# Designing a minibinder for an IS66 Orf2 like protein

A lone tryptophan sits in a loop of the IS66 Orf2 like protein from Succinivibrionaceae, our target. The site around it offers hydrophobic side chains, exposed loop backbone and a strand edge.

Target sequence: MSILSSTGKILLVREPVCGRFGIHKLMAMISSGSIGVKWNGIDEISVITFNRKRSICKVLHIDQYGVDCTTRILNTGLFQVLFEEDALPIHLTRNELESLLGNGSFPTRKLDNVA

Starting binder, 82 residues: SSSDIEILSGEQARAFMAVFLREMAERLGMSPSELLALVEEAMAEESSEGSGDDDGDTAGFLLFLRNLARIYLRLLRRRRRS

A model of the two together, with the target as the first chain:
């Protein structure tokens, strides 16, 4: 089973989501209706997060069969996400994402500077 | 390249939690508050072994989403034609 959604959304959180979970803030966001992220409630989806040190990556995958939570730690080095906000490519291909998760960095960096 | 990959800030990730809760509750035919109560009950059971939040950088964000998804899928299967 792939840890990444094959047909649905993949969400990469570019900064740590740490600290206390704020349920009251969550309910307020639902009530206000100001939610910019879409999901149709049916398609498989993967959510990728990193700890503050970028030493640990966690992938939560949800599909019709269940929920997987995978913890990844690299043999050497750190995940090269969230180094600086401008270091992430504007466009991220699936191959680049898989290389980030497997090797901690993109394979051959193709600069997307044209846009 | 895939257009299915979205890069989120931490605040946008929290907004996605609201989307999960709303969409899942709607498909189950319950209010978001009712579904949230079930998730909180499940999370309380996990912490009954005397846990705190003194370990690691792991945020409760993923724990919440995992429990929400587990409860959603379980209830969705229970709603199969009766």
């Amino acid at each position: 089973m792939s840890i990444l959604s094959s047909t649905g959304k993949i969400l990469l959180v570019r900064e740590p989501v740490c600290g206390r979970f704020g349920i009251h803030k969550l309910m307020a966001m639902i009530s206000s209706g100001s939610i910019g992220v879409k999901w149709n409630g049916i398609d498989e989806i993967s959510v990728i997060t990193f700890n503050r040190k970028r030493s640990i990556c966690k992938v939560l995958h949800i599909d019709q069969y269940g929920v997987d939570c995978t913890t990844r730690i690299l043999n050497t080095g750190l995940f090269q996400v969230l180094f600086e906000e401008d270091a992430l490519p504007i466009h991220l291909t699936r191959n680049e994402l898989e290389s980030l998760l497997g090797n901690g960095s993109f394979p051959t960096r193709k600069l997307d500077n044209v846009a | 390249s895939s257009s299915d990959i979205e890069i989120l800030s931490g605040e946008q990730a929290r907004a996605f939690m609201a989307v999960f809760l709303r969409e899942m509750a709607e498909r189950l035919g319950m209010s978001p508050s009712e579904l949230l109560a079930l998730v909180e009950e499940a999370m309380a059971e996990e912490s009954s072994e005397g846990s705190g939040d003194d370990d690691g950088d792991t945020a409760g964000f993923l724990l919440f989403l995992r429990n929400l998804a587990r409860i959603y899928l379980r209830l969705l299967r229970r709603r199969r034609r009766s």

The binder pairs its short strand with that edge and lays three helices against the target, with Phe16, Phe20, Glu23 and Met24 meeting the tryptophan, target Trp39. Residues belong to the binder unless marked as the target's. Every structure and effect here comes from a computed prediction of the interface, and none is measured.

## Ile7 to Ala, Leu62 to Met

Problem: What happens when strand residue Ile7 becomes Ala and third-helix Leu62 becomes Met?

Solution: The variant is predicted to bind far more weakly than the start. Originally Ile7 rests against target Leu12 and Arg14, and Leu62 against target Thr49 and Lys58. Lost hydrophobic packing is plausible, but the variant cannot be placed reliably, so its contacts are unknown.

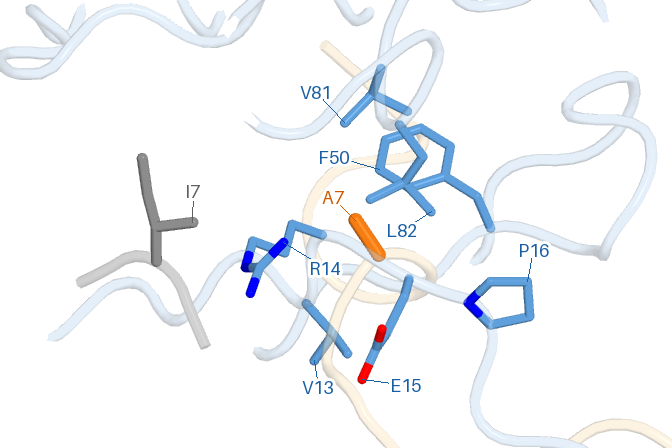
Ile7 to Ala, overlaid on the earlier pose near target Arg14 and Pro16, with the old side chain gray, the new orange and target residues blue. Dashes in these pictures mark polar contacts in a single prediction; a bond that most other predictions lack is treated as absent in the text.

## Leu8 to Lys, Phe20 to His

Problem: How does the design fare with Lys for strand residue Leu8 and His for first-helix Phe20?

Solution: It is expected to be a much weaker binder. In the start, Leu8 covers target Leu11, while Phe20 nestles among target Trp39, Ile45 and Ile62. No dependable arrangement emerges afterward, though both swaps bring polar groups to greasy surfaces, which may be costly.

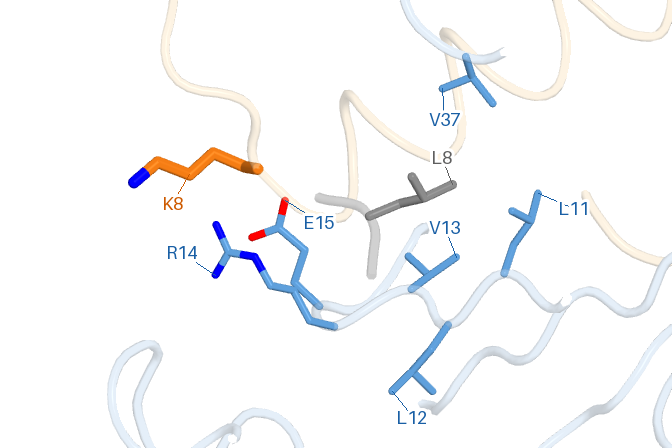
Leu8 to Lys, overlaid on the earlier pose beside target Leu11, Leu12 and Arg14.

## Glu6 to Ser, Gly10 to Ala

Problem: Suppose strand residue Glu6 becomes Ser and first-helix Gly10 becomes Ala. What follows?

Solution: The pair is predicted to be strongly deleterious. Glu6 originally forms a salt bridge with target Lys9, and the Gly10 backbone hydrogen-bonds to target Glu15. Lost charge or crowding by the new methyl could matter, but the variant's placement is too uncertain to tell.

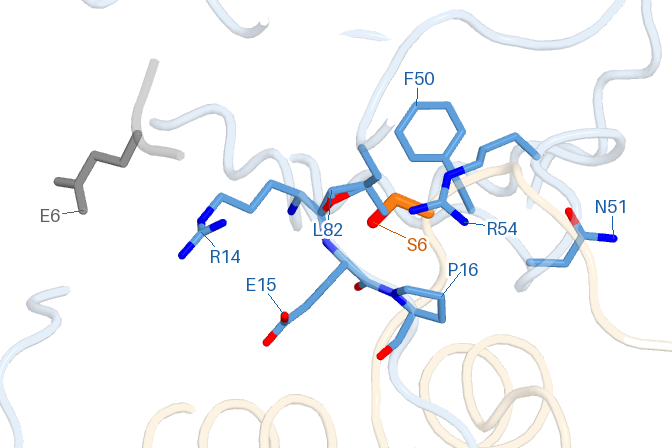
Glu6 to Ser, overlaid on the earlier pose with target Arg14, Glu15 and Pro16.

## Ala15 to Arg, Ala69 to Val

Problem: What comes of enlarging two helical alanines, Ala15 to Arg and Ala69 to Val?

Solution: The change is predicted to be about neutral, so the start remains the running best. Arg15 leans on target Met29 and Ile35, which Ala15 only grazes, and Val69 keeps alanine's partners, target Ile62 and Val67. Gains and losses elsewhere may cancel.

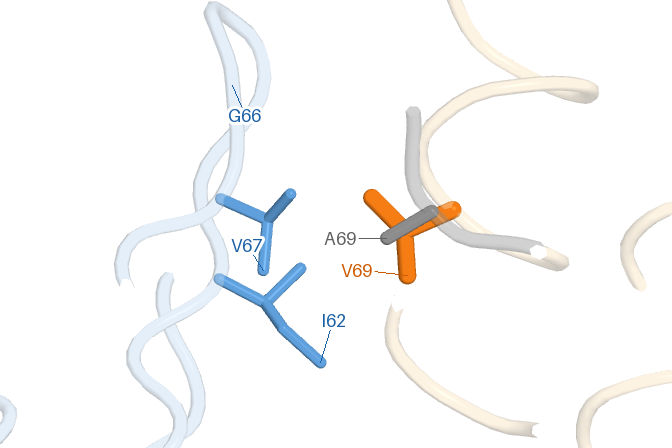
Ala69 to Val beside target Ile62, Gly66 and Val67.

## Arg27 to Asp, Leu36 to Gln

Problem: What if first-helix Arg27 becomes Asp and second-helix Leu36 becomes Gln?

Solution: This variant is predicted to bind more weakly. Asp27 gives up arginine's contacts with target Gly41 and Ile42. Gln36 retains target Ile23 but loses target Met27, perhaps because an amide suits that nonpolar patch less well than leucine.

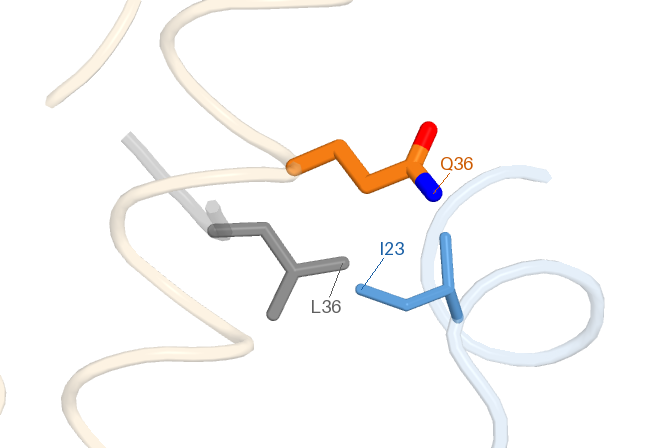
Leu36 to Gln near target Ile23, with the old binder overlaid on the new pose.

## Arg27 to Asn, Leu73 to Arg

Problem: What if Arg27 becomes Asn instead, while third-helix Leu73 becomes Arg?

Solution: The design is predicted to bind more tightly and becomes the running best, carrying both swaps forward. Leu73 simply rests on target Gly66, whereas Arg73 hydrogen-bonds to the backbone of target Gly41, Ile42 and Asp63. Arginine's long reach and donor groups suit exposed carbonyls. Asn27 has no lasting contact, though the paired swaps leave each one's share unresolved.

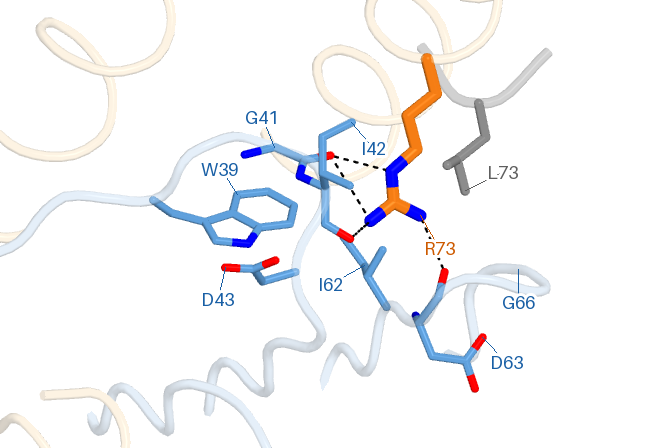
Leu73 to Arg among target Gly41, Ile42 and Asp63.

## Met24 to Asn, Asp57 to Trp

Problem: How do Asn for first-helix Met24 and Trp for third-helix Asp57 compare with the running best?

Solution: A far weaker binder is expected. Asn24 loses methionine's contact with target Asn40. Trp57 lies against target Val17 and Gly22, but forfeits aspartate's salt bridge to target Arg52 and hydrogen bond to the target Gly19 backbone. The added bulk apparently cannot repay these losses.

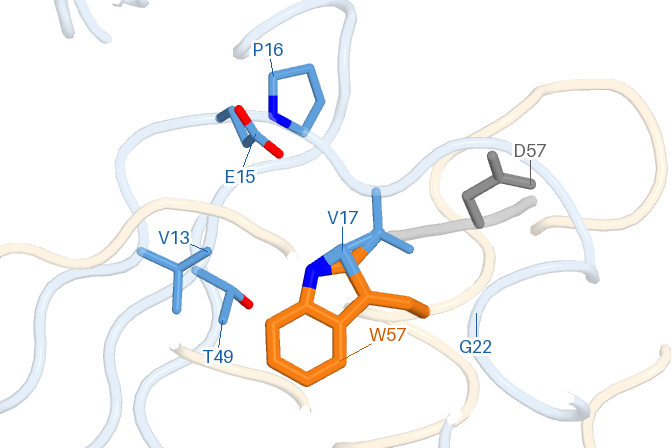
Asp57 to Trp near target Val17 and Gly22, with the old binder overlaid on the new pose.

## Ala59 to Leu, Tyr72 to Val

Problem: Within the third helix, what is the effect of Ala59 to Leu with Tyr72 to Val?

Solution: Together they are predicted to be deleterious. Leu59 reaches target Lys58, where alanine has no regular partner, but Val72 loses tyrosine's contact with target Gly41. Valine's shorter reach and poorer fit to helices may contribute.

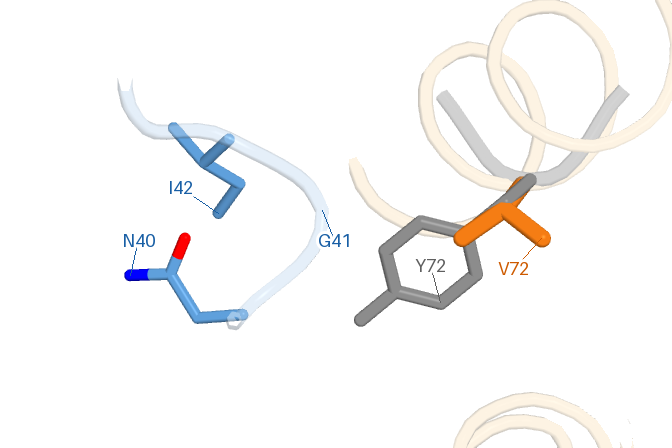
Tyr72 to Val beside target Asn40, Gly41 and Ile42.

## Ser1 to Asp, Gln12 to Leu

Problem: What happens when terminal Ser1 becomes Asp and first-helix Gln12 becomes Leu?

Solution: The variant is predicted to bind much more weakly. Ser1 has no persistent partner, Gln12 only brushes target Ile35, and the new complex is uncertain. The contacts do not explain this result.

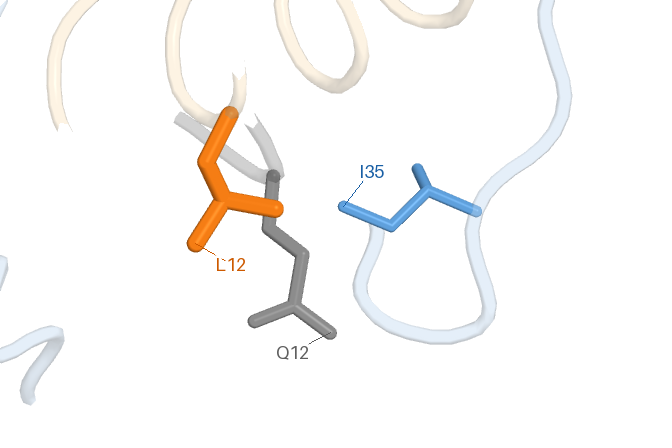
Gln12 to Leu, overlaid on the earlier pose beside target Ile35.

## Arg14 to Met, Thr58 to Asn

Problem: Take first-helix Arg14 to Met and third-helix Thr58 to Asn. Which way does the prediction move?

Solution: This is expected to be a stronger binder, and both swaps join the running best. Arg14 touches target Phe21 and Met29 but sits near the like charge of target Lys25. Uncharged Met14 settles among target Val17, Gly22, Leu26 and Met29. Asn58 keeps threonine's contact with target Thr49, adds target Pro16, and hydrogen-bonds to the backbone of target Val17 and Phe50. Relieved repulsion, new hydrogen bonds or both could explain the gain.

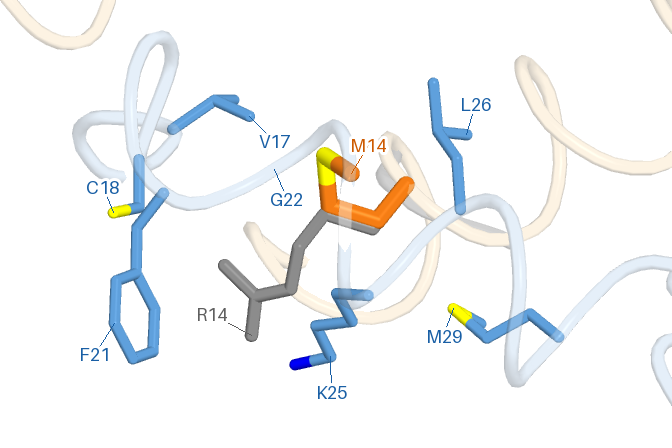
Arg14 to Met among target Val17, Lys25, Leu26 and Met29.

## Ile5 to Val, Ile7 to Val

Problem: How does the strand respond when Ile5 and Ile7 both become Val?

Solution: The design is predicted to bind more weakly. Val5 keeps target Ile10, Leu92 and Leu97 but loses target Arg94, while Val7 adds target Phe83 and Ile90. Backbone hydrogen bonds appear with target Ile90 and Leu92 as Asp4 loses its own with target Ile10. The strand may be seated less favorably despite its new partners.

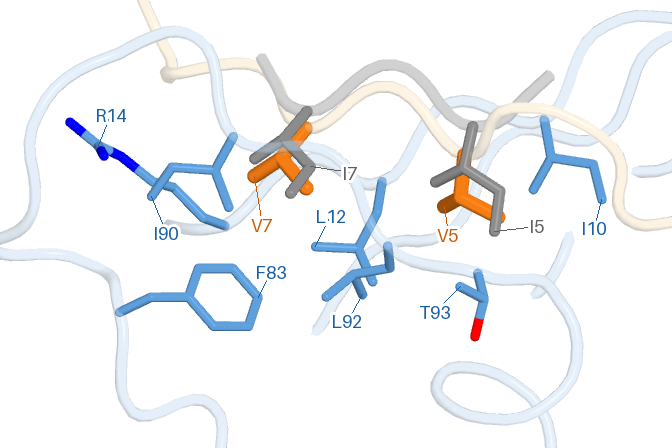
Ile5 to Val and Ile7 to Val near target Ile10, Ile90 and Leu92.

## Ser3 to Thr, Ile5 to Ala

Problem: What about Ala for Ile5, with Thr for Ser3 in the preceding loop?

Solution: These swaps are predicted to be highly deleterious. Of isoleucine's packing partners, Ala5 retains only target Ile10, although its backbone bonds to target Leu92. Thr3 merely skims the surface, and the binder shifts. A methyl group probably underfills this hydrophobic pocket.

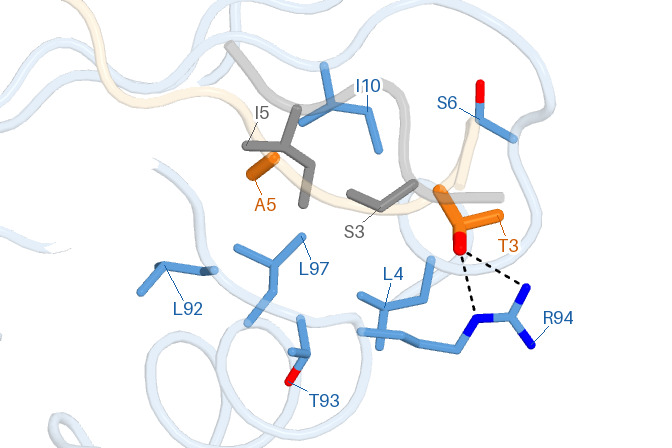
Ile5 to Ala and Ser3 to Thr near target Ile10, Leu92 and Arg94.

## Asp54 to Thr, Arg73 to Ile

Problem: What results from Thr for loop residue Asp54 and Ile for third-helix Arg73?

Solution: The result is expected to be a weaker binder. Ile73 rests on target Gly66 and cannot reproduce arginine's hydrogen bonds to the backbone of target Gly41 and Asp63. That seems the likelier cost, since Thr54 gives up only glancing contact with target Asn51 and Ile56.

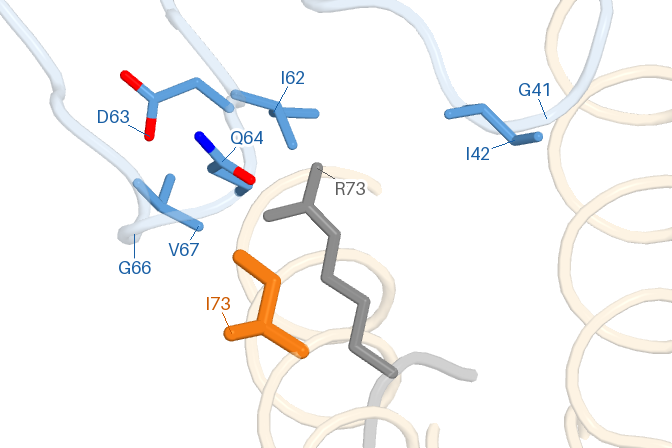
Arg73 to Ile near target Gly41, Asp63 and Gly66.

## Ile5 to Val, Asp57 to Pro

Problem: How does Ile5 to Val fare alongside Asp57 to Pro, early in the third helix?

Solution: This combination is predicted to bind more weakly. Val5 again loses target Arg94. Pro57 touches target Pro16, replacing aspartate's contacts with target Val17 and Cys18 and its salt bridge to target Arg52. The binder also moves, and either swap could be responsible.

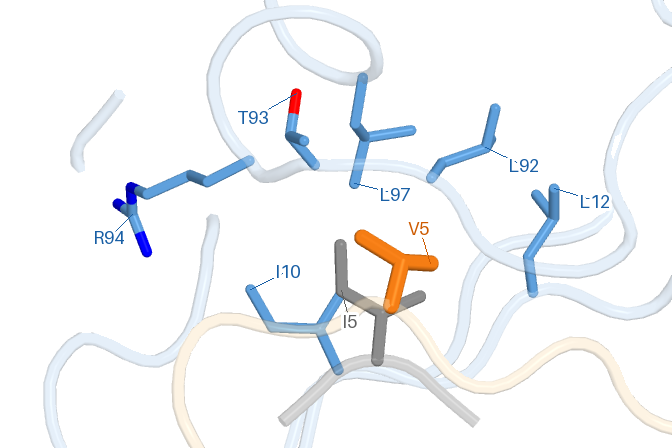
Ile5 to Val among target Ile10, Leu92, Arg94 and Leu97.

## Leu8 to Glu, Asp54 to Gln

Problem: Suppose strand residue Leu8 becomes Glu and loop residue Asp54 becomes Gln. What then?

Solution: A much weaker binder is expected. Leu8 normally covers target Leu11 and pairs its backbone with target Leu12 and Arg14, while Asp54 is peripheral. The variant has no trustworthy placement, but, as with lysine, burying a charge at position 8 may be unfavorable.

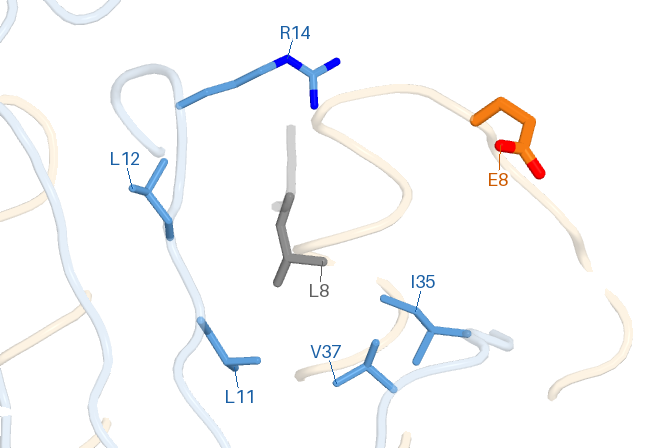
Leu8 to Glu, overlaid on the earlier pose near target Leu11 and Val37.

## Ile7 to Trp, Ala69 to Arg

Problem: What do larger side chains do, with Trp for strand residue Ile7 and Arg for third-helix Ala69?

Solution: They are predicted to be severely deleterious. Trp7 keeps target Arg14 and Leu92 and adds target Leu12 and Leu88. Arg69 exchanges target Trp39 for target Ile62 and Val67, and hydrogen-bonds to the target Asp63 backbone. These gains do not explain the drop, though first-helix losses at target Ser34 and Lys38 suggest a disturbed fit.

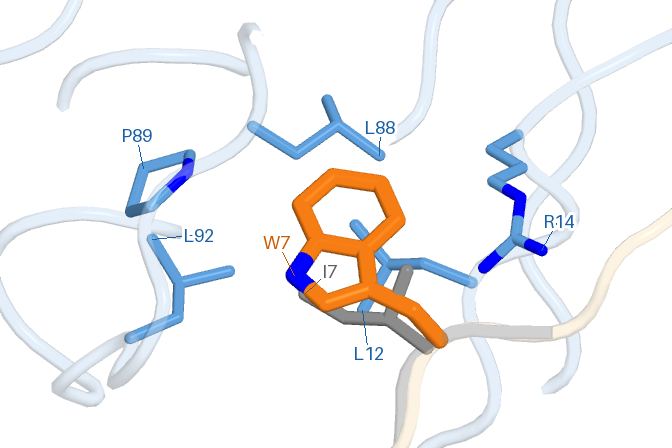
Ile7 to Trp among target Leu12, Arg14, Leu88 and Leu92.

## Arg73 to Leu, Leu76 to Arg

Problem: What if arginine moves a turn along the third helix, through Arg73 to Leu and Leu76 to Arg?

Solution: The variant is predicted to bind more weakly. Leu73 returns to target Gly66 without the hydrogen bonds, and Arg76 only grazes target Gly41 and Ile42, little more than Leu76 does. Arginine's exact placement appears to matter more than its charge alone.

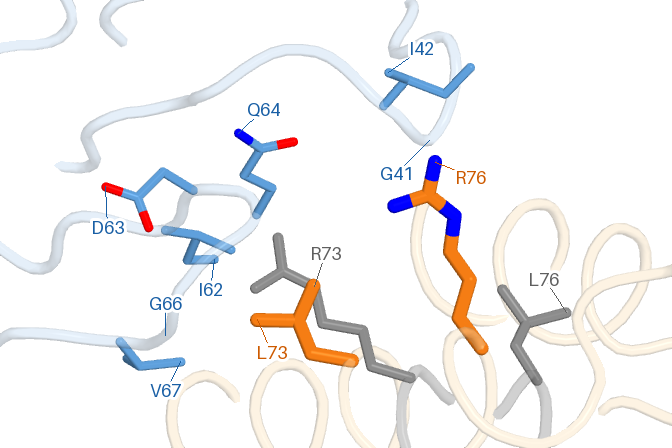
Arg73 to Leu and Leu76 to Arg near target Gly41, Ile42 and Asp63.

## The resulting design

The overall best carries Arg14 to Met, Arg27 to Asn, Thr58 to Asn and Leu73 to Arg. It is predicted to bind far more tightly than the start, with a confidently modelled interface.

Final sequence: SSSDIEILSGEQAMAFMAVFLREMAENLGMSPSELLALVEEAMAEESSEGSGDDDGDNAGFLLFLRNLARIYRRLLRRRRRS

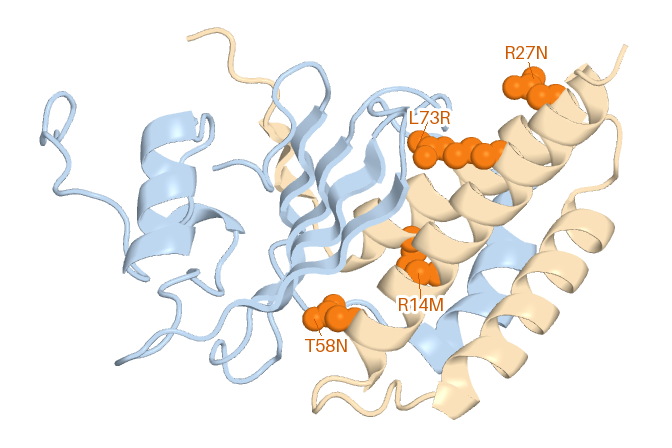
The whole final complex, with the target pale blue, the binder pale orange and side chains that differ from the start as orange spheres.

## What does this target want?

Because every variant pairs two swaps, preferences at single positions are inferences. The predictions favor a strand paired with target Ile10, Leu12 and Arg14, with isoleucine at positions 5 and 7 and leucine at 8. The favored design also has broad hydrophobic cover: Phe16 and Phe20 around target Trp39, Met14 and Leu36 on the target's helix, and Phe61, Leu62 and Leu65 on its strands.

Polar side chains are favored where they have specific partners: Asp57 opposite target Arg52, Asn58 at the backbone of target Val17 and Phe50, and Arg73 at the backbone of target Gly41 and Asp63.

The predictions argue against shrinking the strand's isoleucines, putting charge at position 8, making positions 20, 24 or 36 polar, enlarging 7 and 69 together, or trading Asp57 or Arg73 for nonpolar packing.